Scientist: The target is a protein from a Candidatus Woesebacteria bacterium that contains a type IV restriction endonuclease Mrr domain, and the binder is a nanobody.

Target sequence: MANSIERLIWDVRRERGETSEQKVAFALSFLFEEGRIDGFERSVELDRRGVDFLVKDGSKNYKISVKSSQGGVKWEMREHPERVRKGDLIFVVPGADESVEDLAARILRIINDFEERMHQR

Starting nanobody: QVQLQESGGGLVQAGGSLRVSCAASGRTDSILVSAWFRQAPGKEREFLAAMGLLGKTKYGDSVRGRFTISRDYAKNSVDLQLDGLRPEDTAVYYCAADLRSLLSTSEDDYDYWGQGTQVTVSS

Predicted complex (target, then binder):
Amino acid sequence: MANSIERLIWDVRRERGETSEQKVAFALSFLFEEGRIDGFERSVELDRRGVDFLVKDGSKNYKISVKSSQGGVKWEMREHPERVRKGDLIFVVPGADESVEDLAARILRIINDFEERMHQR
Amino acid sequence: QVQLQESGGGLVQAGGSLRVSCAASGRTDSILVSAWFRQAPGKEREFLAAMGLLGKTKYGDSVRGRFTISRDYAKNSVDLQLDGLRPEDTAVYYCAADLRSLLSTSEDDYDYWGQGTQVTVSS
């Protein structure tokens, strides 16, 4: 039997379809409930700025922009390099078959290392 | 925008059971926490239960294991099962939702509210 998180994703996919944003919401919920982040949120105001989620972890906030493909990420970086240069914006492209747990681990790794990657450019 | 609508209220005898439901519409994929409160005449609004996106729950002390919050993902509803009802459970039951992940017991931390559904428990 699939674990409860996989069951939740399967039920959502079966009944309503699944978006890249919803996959990330499940992954962030997993991190929050495991105590790996202090919280996260979305709002109309964040959405207007192209930020799908704000993640709170210690004294830092991280902005997440969810894209459905790497092409969307490449386009955004080309059009708005200043957003990437600030070092607090993270792009996430969920894998089609990526489990919630694997996506959560990947997001956490990205959060932990994102300034290092931004400064190496 | 999120809109919430409660249903399932009514009249029930003491010791009975009732299920109240909260249907959400609009930007429902934005909801991170759903909750139930109640308010009896002349009293402050009271926290009953909350549920996070992955099913983590928190319950108010006053329900003492008699109420169960659950989610129906197909209907995009959050339900509260009310068991062992007593006349003192008579109140308007309110559904609430929020776009922050914290399972709060404070009504001030919920941005979206339904209109309420009356539950009346007779002796």
């Amino acid at each position: 039997m699939a674990n409860s998180i996989e069951r939740l994703i399967w039920d959502v996919r079966r009944e309503r379809g699944e978006t890249s944003e919803q996959k990330v919401a499940f992954a962030l919920s997993f991190l929050f409930e495991e105590g790996r982040i202090d919280g996260f949120e979305r709002s109309v105001e964040l959405d207007r700025r192209g930020v799908d989620f704000l993640v709170k972890d210690g004294s830092k906030n991280y902005k997440i922009s969810v894209k459905s493909s790497q092409g969307g990420v490449k386009w955004e970086m080309r059009e708005h390099p200043e957003r990437v240069r600030k070092g607090d914006l993270i792009f996430v492209v969920p894998g089609a078959d990526e489990s919630v747990e694997d996506l959560a681990a990947r997001i956490l790794r990205i959060i932990n290392d994102f300034e290092e990657r931004m400064h190496q450019r | 925008q999120v809109q919430l609508q409660e249903s399932g209220g009514g009249l029930v005898q003491a010791g009975g059971s009732l299920r109240v439901s909260c249907a959400a519409s609009g930007r429902t994929d934005s909801i991170l926490v759903s909750a139930w409160f109640r308010q009896a005449p002349g009293k402050e609004r009271e926290f009953l239960a909350a549920m996070g996106l992955l099913g983590k729950t928190k319950y108010g002390d006053s329900v003492r294991g008699r109420f169960t919050i659950s989610r129906d993902y197909a209907k995009n509803s959050v339900d509260l099962q009310l068991d062992g009802l007593r006349p003192e459970d008579t109140a308007v039951y309110y559904c609430a939702a929020d776009l922050r992940s914290l399972l709060s017991t404070s009504e001030d931390d919920y941005d979206y509210w339904g209109q309420g559904t009356q539950v009346t428990v007779s002796s």

Where is the site?

Colleague: It spans helices, a strand and nearby loops. With each chain numbered sequentially, not by an antibody scheme, the binder's CDR2 lies against target helix residues including L8, F26 and F30. CDR3 runs alongside target F40 to R42, and CDR1 reaches F40, R42 and D47. These complexes are models, and every binding outcome is a prediction drawn from them.

Scientist: Call the best binder so far the parent sequence. What comes of S to Q at position 30 in CDR1, with L to I at position 53 in CDR2?

Colleague: The pair is predicted to be neutral, so the parent sequence stays. Glutamine rests against target R42 as serine does, and isoleucine, the same size as leucine, keeps the contacts with target A25, F26 and S29. The binder's framework Y73 also picks up target D11.

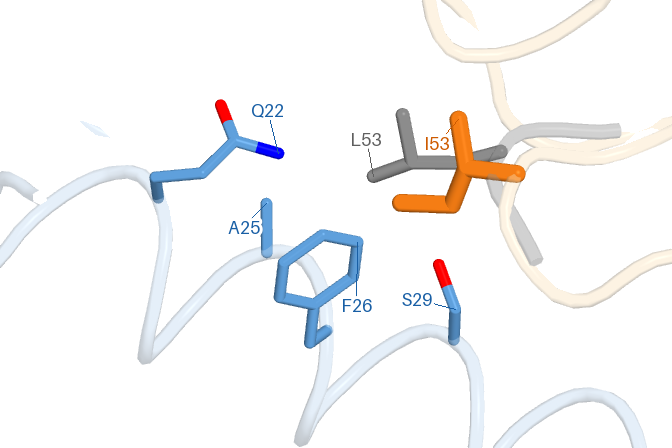
L to I at position 53 near target Q22, A25, F26 and S29, with the old side chain gray, the new one orange and target residues blue. These views use one predicted model apiece and draw its polar contacts as dashes; the text goes by what most predictions agree on, which may be fewer bonds.

Scientist: What about G to Y at position 55, in CDR2?

Colleague: That is predicted to be severely damaging. Glycine only grazes target E33, and the mutant cannot be placed reliably, so its contacts are unknown. The loop may need glycine's backbone flexibility, or may lack room for a ring.

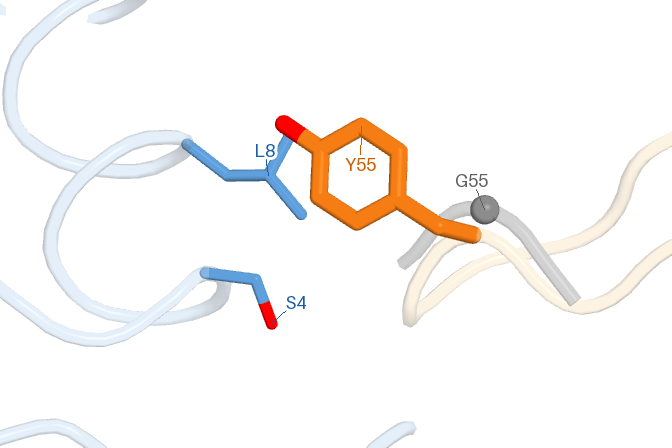
G to Y at position 55, laid onto the earlier design's pose, with target S4 and L8.

Scientist: And L to M at position 53?

Colleague: The mutant is predicted to bind far more weakly. Leucine sits against target A25, F26 and S29, while methionine yields no dependable arrangement. Since isoleucine is tolerated in the double mutant, this helix surface may prefer a compact, branched side chain to a longer, flexible one.

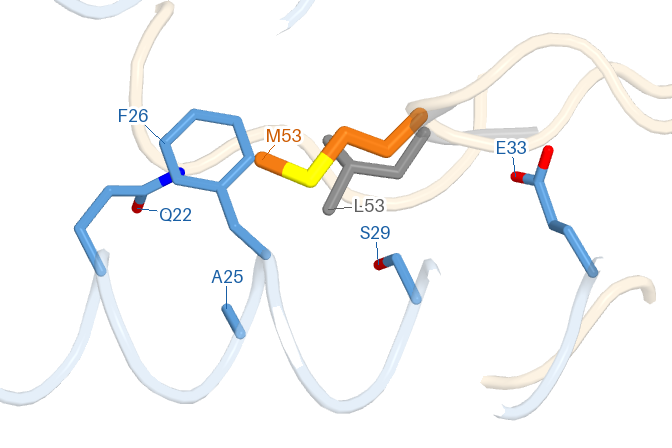
L to M at position 53, with target Q22, A25, F26, S29 and E33.

Scientist: How does L to F at position 53 fare?

Colleague: The predicted effect is strongly negative. Again the complex is too uncertain to show what replaces leucine's contacts. A rigid ring may be too bulky against the helix, which suggests that shape matters here as well as hydrophobicity.

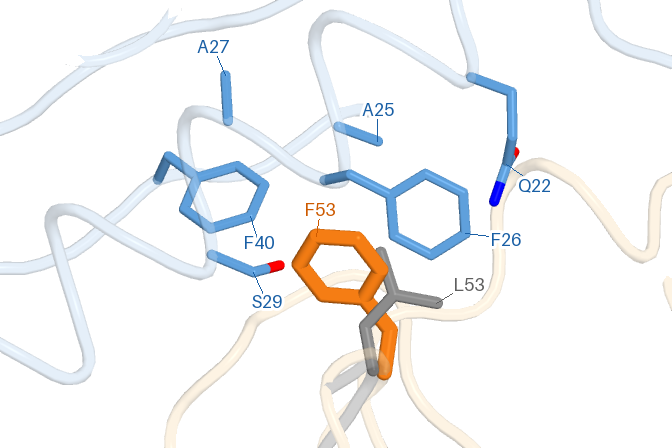
L to F at position 53, laid onto the earlier design's pose, with target residues including A25, F26, S29 and F40.

Scientist: In CDR3, what does R to K at position 100 do?

Colleague: It is expected to enhance affinity, and K100 enters the parent sequence. Both side chains are positive and both lie against the target's acidic E41, so that contact does not explain lysine's advantage.

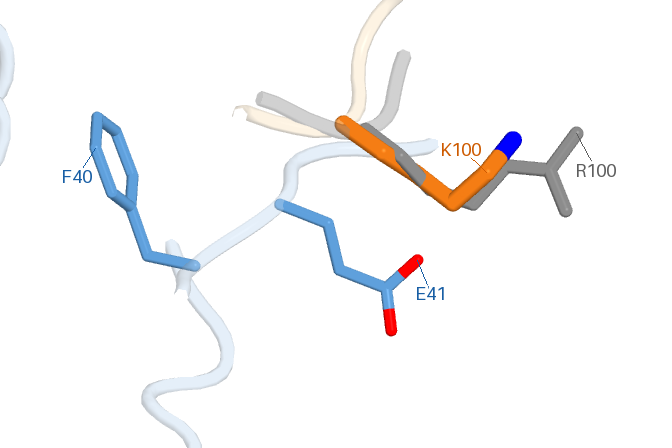
R to K at position 100, with target F40 and E41.

Scientist: Then K to G at position 100?

Colleague: That is predicted to be highly deleterious. Lysine's contact with target E41 gives way to faint contact with F40 and E41, and binder D29 loses a backbone hydrogen bond to target R42. Glycine removes both packing surface and a complementary charge, and may loosen the loop too.

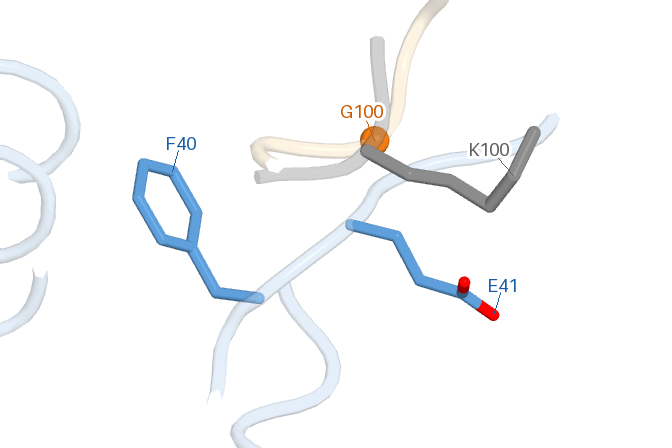
K to G at position 100, with target F40 and E41.

Scientist: Next door, what happens with S to Y at position 101?

Colleague: Predicted binding is much weaker. Serine nestles against target F32 and F40, with a backbone-to-backbone hydrogen bond to F40 and a further bond to that residue's backbone. Tyrosine keeps the packing and backbone pairing, reaches target S29 and hydrogen-bonds to E33. However, the further bond to F40 disappears, and binder L53 loses target S29. A small hydroxyl side chain probably fits where a large one crowds its neighbors.

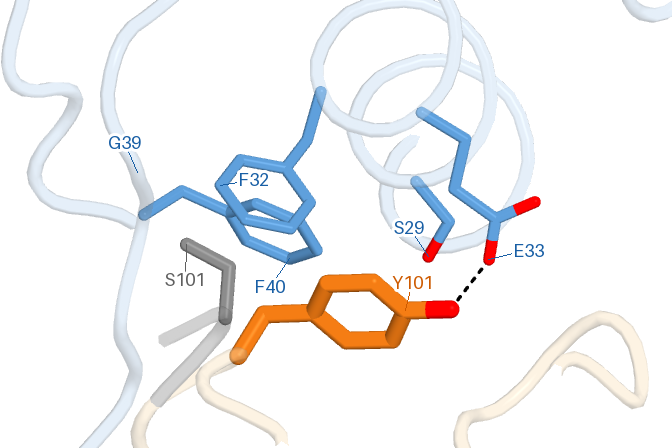
S to Y at position 101, with target S29, F32, E33, G39 and F40.

Scientist: Back in CDR1, how about S to G at position 30?

Colleague: This mutation is expected to reduce affinity. In the parent sequence, serine now only brushes target R42, and glycine does likewise, so the contacts offer no explanation. Extra loop flexibility is one possible cost.

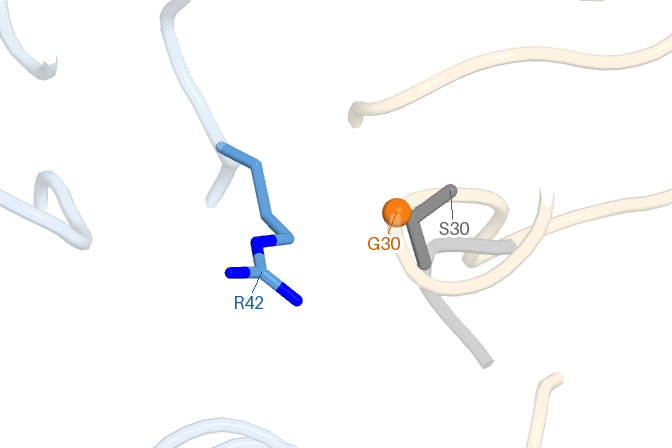
S to G at position 30, with target R42.

Scientist: What is the effect of L to F at position 102, in CDR3?

Colleague: It is predicted to be tolerated, without a gain, so leucine stays. Either residue makes only glancing contact with target F32, and the ring apparently finds nothing more to engage. Elsewhere, binder L54 loses contact with target I5.

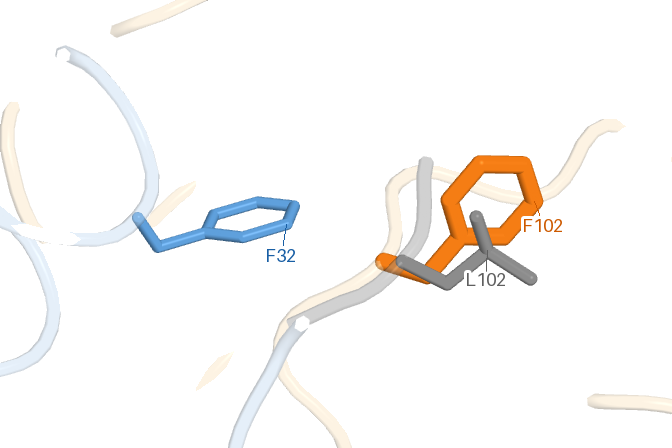
L to F at position 102, with target F32.

Scientist: And L to V at position 32, in the binder's CDR1?

Colleague: That is expected to reduce affinity sharply. Valine still meets target F40, as leucine does, while binder L54 loses target I5. The same loss accompanies the tolerated mutation at position 102, so it hardly explains such a drop. Perhaps valine, shorter and branched nearer the backbone, fits the target's ring less well.

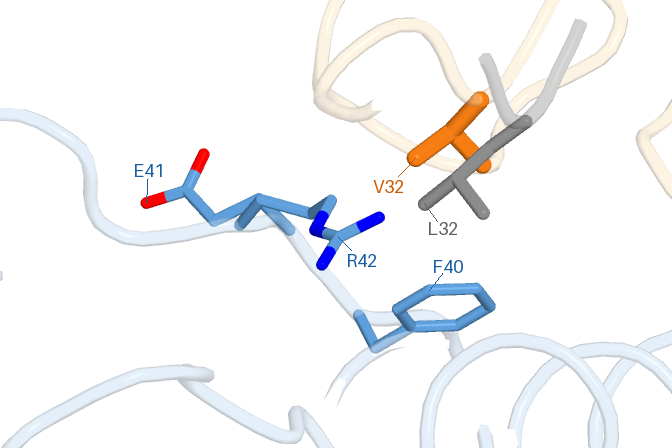
L to V at position 32, with target F40, E41 and R42.

Scientist: Suppose D to S at position 29, in CDR1, comes with K to R at position 100?

Colleague: Together they are predicted to be very damaging. In the parent sequence, D29 makes a backbone hydrogen bond to target R42 and K100 lies against target E41, but the mutant has no trustworthy placement to compare. Restoring arginine undoes an earlier gain and probably contributes, although serine's share cannot be separated out.

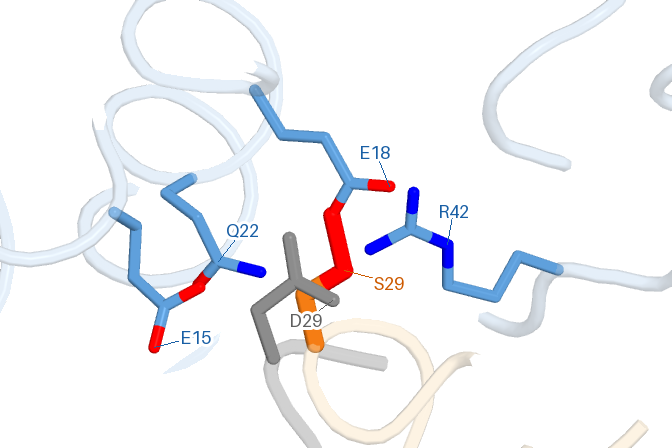
D to S at position 29, with target E15, E18, Q22 and R42.

Scientist: What about S to W at position 30, with K to R at position 56 in CDR2?

Colleague: This mutant is predicted to bind more tightly, and both mutations join the parent sequence. Where serine skims target R42, tryptophan spreads across R42, V44 and D47. Arginine keeps lysine's contact with target E33 and adds a hydrogen bond to its backbone, while binder R27 loses its salt bridge to target D47. The broad ring plausibly buries more surface, but neither mutation appears alone, so neither can take the credit.

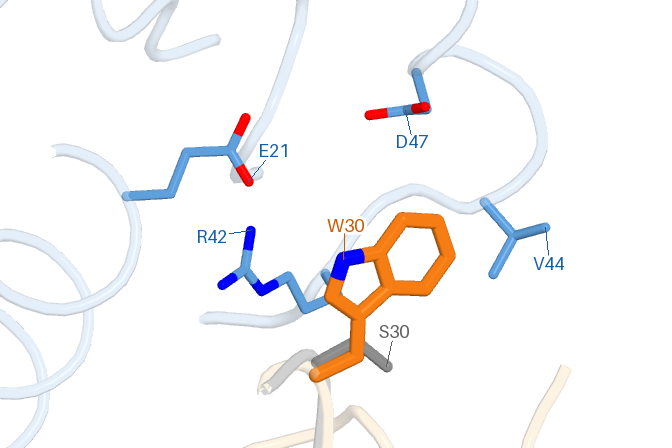
S to W at position 30, with target E21, R42, V44 and D47.

Scientist: What follows from L to N at position 102?

Colleague: It is predicted to be beneficial, and N102 is carried forward. Leucine scarcely reaches target F32, whereas asparagine settles against it and hydrogen-bonds to the backbone of target D38. An amide can satisfy a polar backbone group, which may be why it gains where phenylalanine does not.

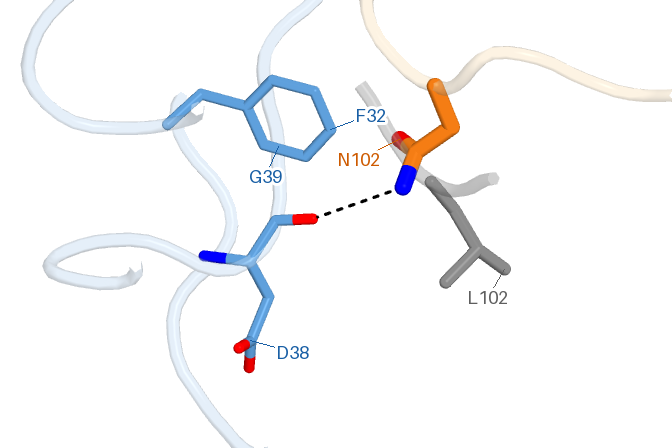
L to N at position 102, with target F32, D38 and G39.

Scientist: How does L to S at position 32 compare with that parent sequence?

Colleague: The predicted effect is negative. Leucine's packing against target F40 dwindles to a slight touch with small, polar serine. Along with the valine result, this suggests that leucine's reach and shape suit the site, though the contacts do not explain why valine costs more.

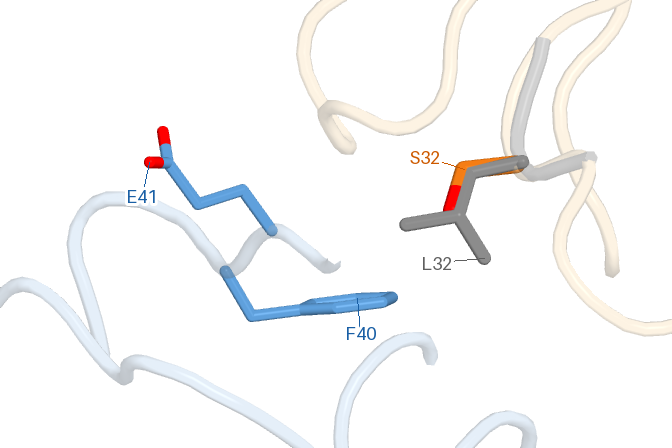
L to S at position 32, with target F40 and E41.

Scientist: And N to Q at position 102?

Colleague: That is predicted to be neutral, and asparagine remains. Glutamine preserves both the contact with target F32 and the bond to the D38 backbone, although binder L53 loses target S29. The amide group seems to matter more than its exact reach.

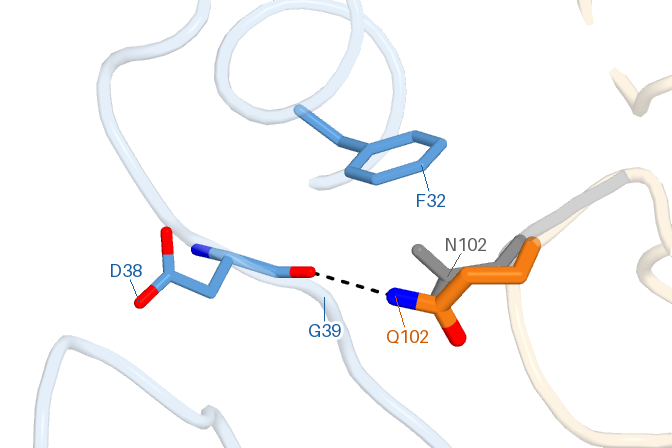
N to Q at position 102, with target F32, D38 and G39.

Scientist: What happens when W to G at position 30 accompanies N to D at position 102?

Colleague: The combination is predicted to be strongly deleterious. Tryptophan covers target R42, S43, V44 and D47, while glycine hardly meets even R42. Aspartate only grazes target F32 and D38 and loses the backbone hydrogen bond, plausibly because it lacks the amide's donor group and brings a negative charge near D38. Binder T28 gains a hydrogen bond to target R16, evidently too little to compensate. Either mutation, or both, could drive the loss.

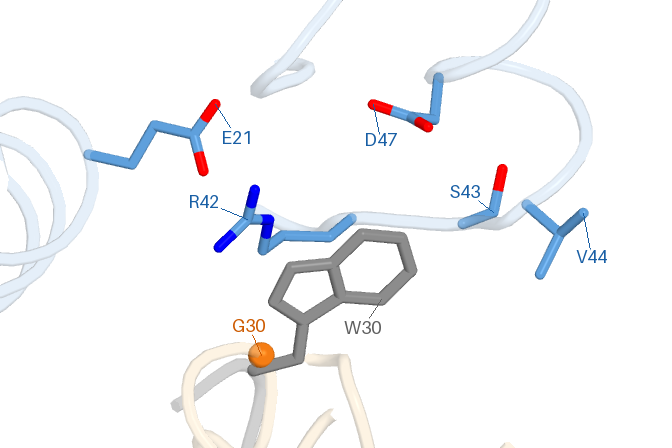
W to G at position 30, with target E21, R42, S43, V44 and D47.

Scientist: What does T to S at position 28 do, in CDR1?

Colleague: Predicted affinity is about unchanged, so threonine stays. It has only a marginal contact with target R16, and serine has no consistent partner. Binder R27 regains its salt bridge to target D47 and binder D29 is no longer close to the like-charged target E21, while binder L53 loses target S29. These shifts may offset each other or simply matter little.

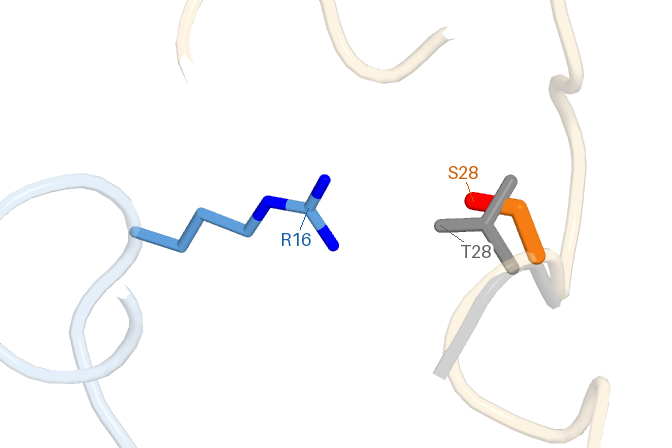
T to S at position 28, with target R16.

Scientist: In CDR2, how about L to E at position 54 with R to L at position 56?

Colleague: This mutant is predicted to bind much more weakly. L54 touches target I5, L8, F26, S29, F30 and E33, but glutamate retains only F26 and S29, and the binder shifts on the target. Leucine at position 56 still meets target E33, without arginine's positive charge. Putting a charge into a largely hydrophobic patch is a likely cost, though the two mutations' effects cannot be disentangled.

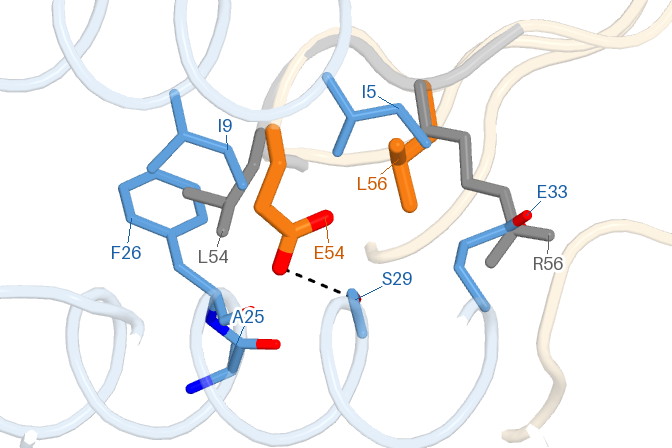
L to E at position 54 and R to L at position 56, with the old binder laid onto the new pose, near target I5, I9, A25, F26, S29 and E33.

Scientist: Which design comes out best overall?

Colleague: It carries S to W at position 30, K to R at position 56, R to K at position 100 and L to N at position 102. It is predicted to bind far more tightly than the starting nanobody, and its interface is modeled with confidence.

Final nanobody: QVQLQESGGGLVQAGGSLRVSCAASGRTDWILVSAWFRQAPGKEREFLAAMGLLGRTKYGDSVRGRFTISRDYAKNSVDLQLDGLRPEDTAVYYCAADLKSNLSTSEDDYDYWGQGTQVTVSS

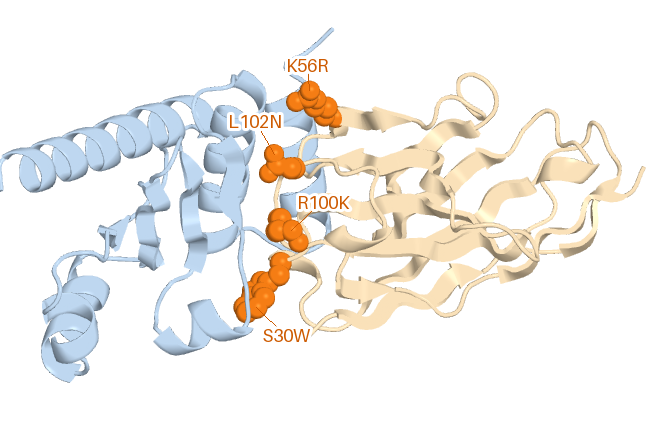
The whole final complex, with the target pale blue, the binder pale orange and side chains that differ from the start as orange spheres.

Scientist: So what does this target want from a binder?

Colleague: On the helices, the predictions favor branched hydrophobic side chains: leucine, or perhaps isoleucine, at binder position 53, and leucine at 54 against target I5, L8, F26 and F30. They also favor keeping glycine at 55 and a positive residue at 56 beside target E33. Framework Y73 adds contact with target L8, D11 and V12.

Along the strand and adjoining loop, they favor backbone pairing of binder L99 with target R42 and binder S101 with target F40. Around that pairing, the preferred binder residues are lysine at 100 against target E41, an amide at 102 for the target's D38 backbone, and leucine at 32 against target F40. Tryptophan at 30, favored together with arginine at 56, covers target R42 to V44 and D47.

The predictions argue against methionine or phenylalanine at binder position 53, tyrosine at 55 or 101, valine or serine at 32, and glycine at 30 or 100. Acidic residues at 54 or 102 and serine at 29 also look unfavorable, though that evidence comes only from double mutants.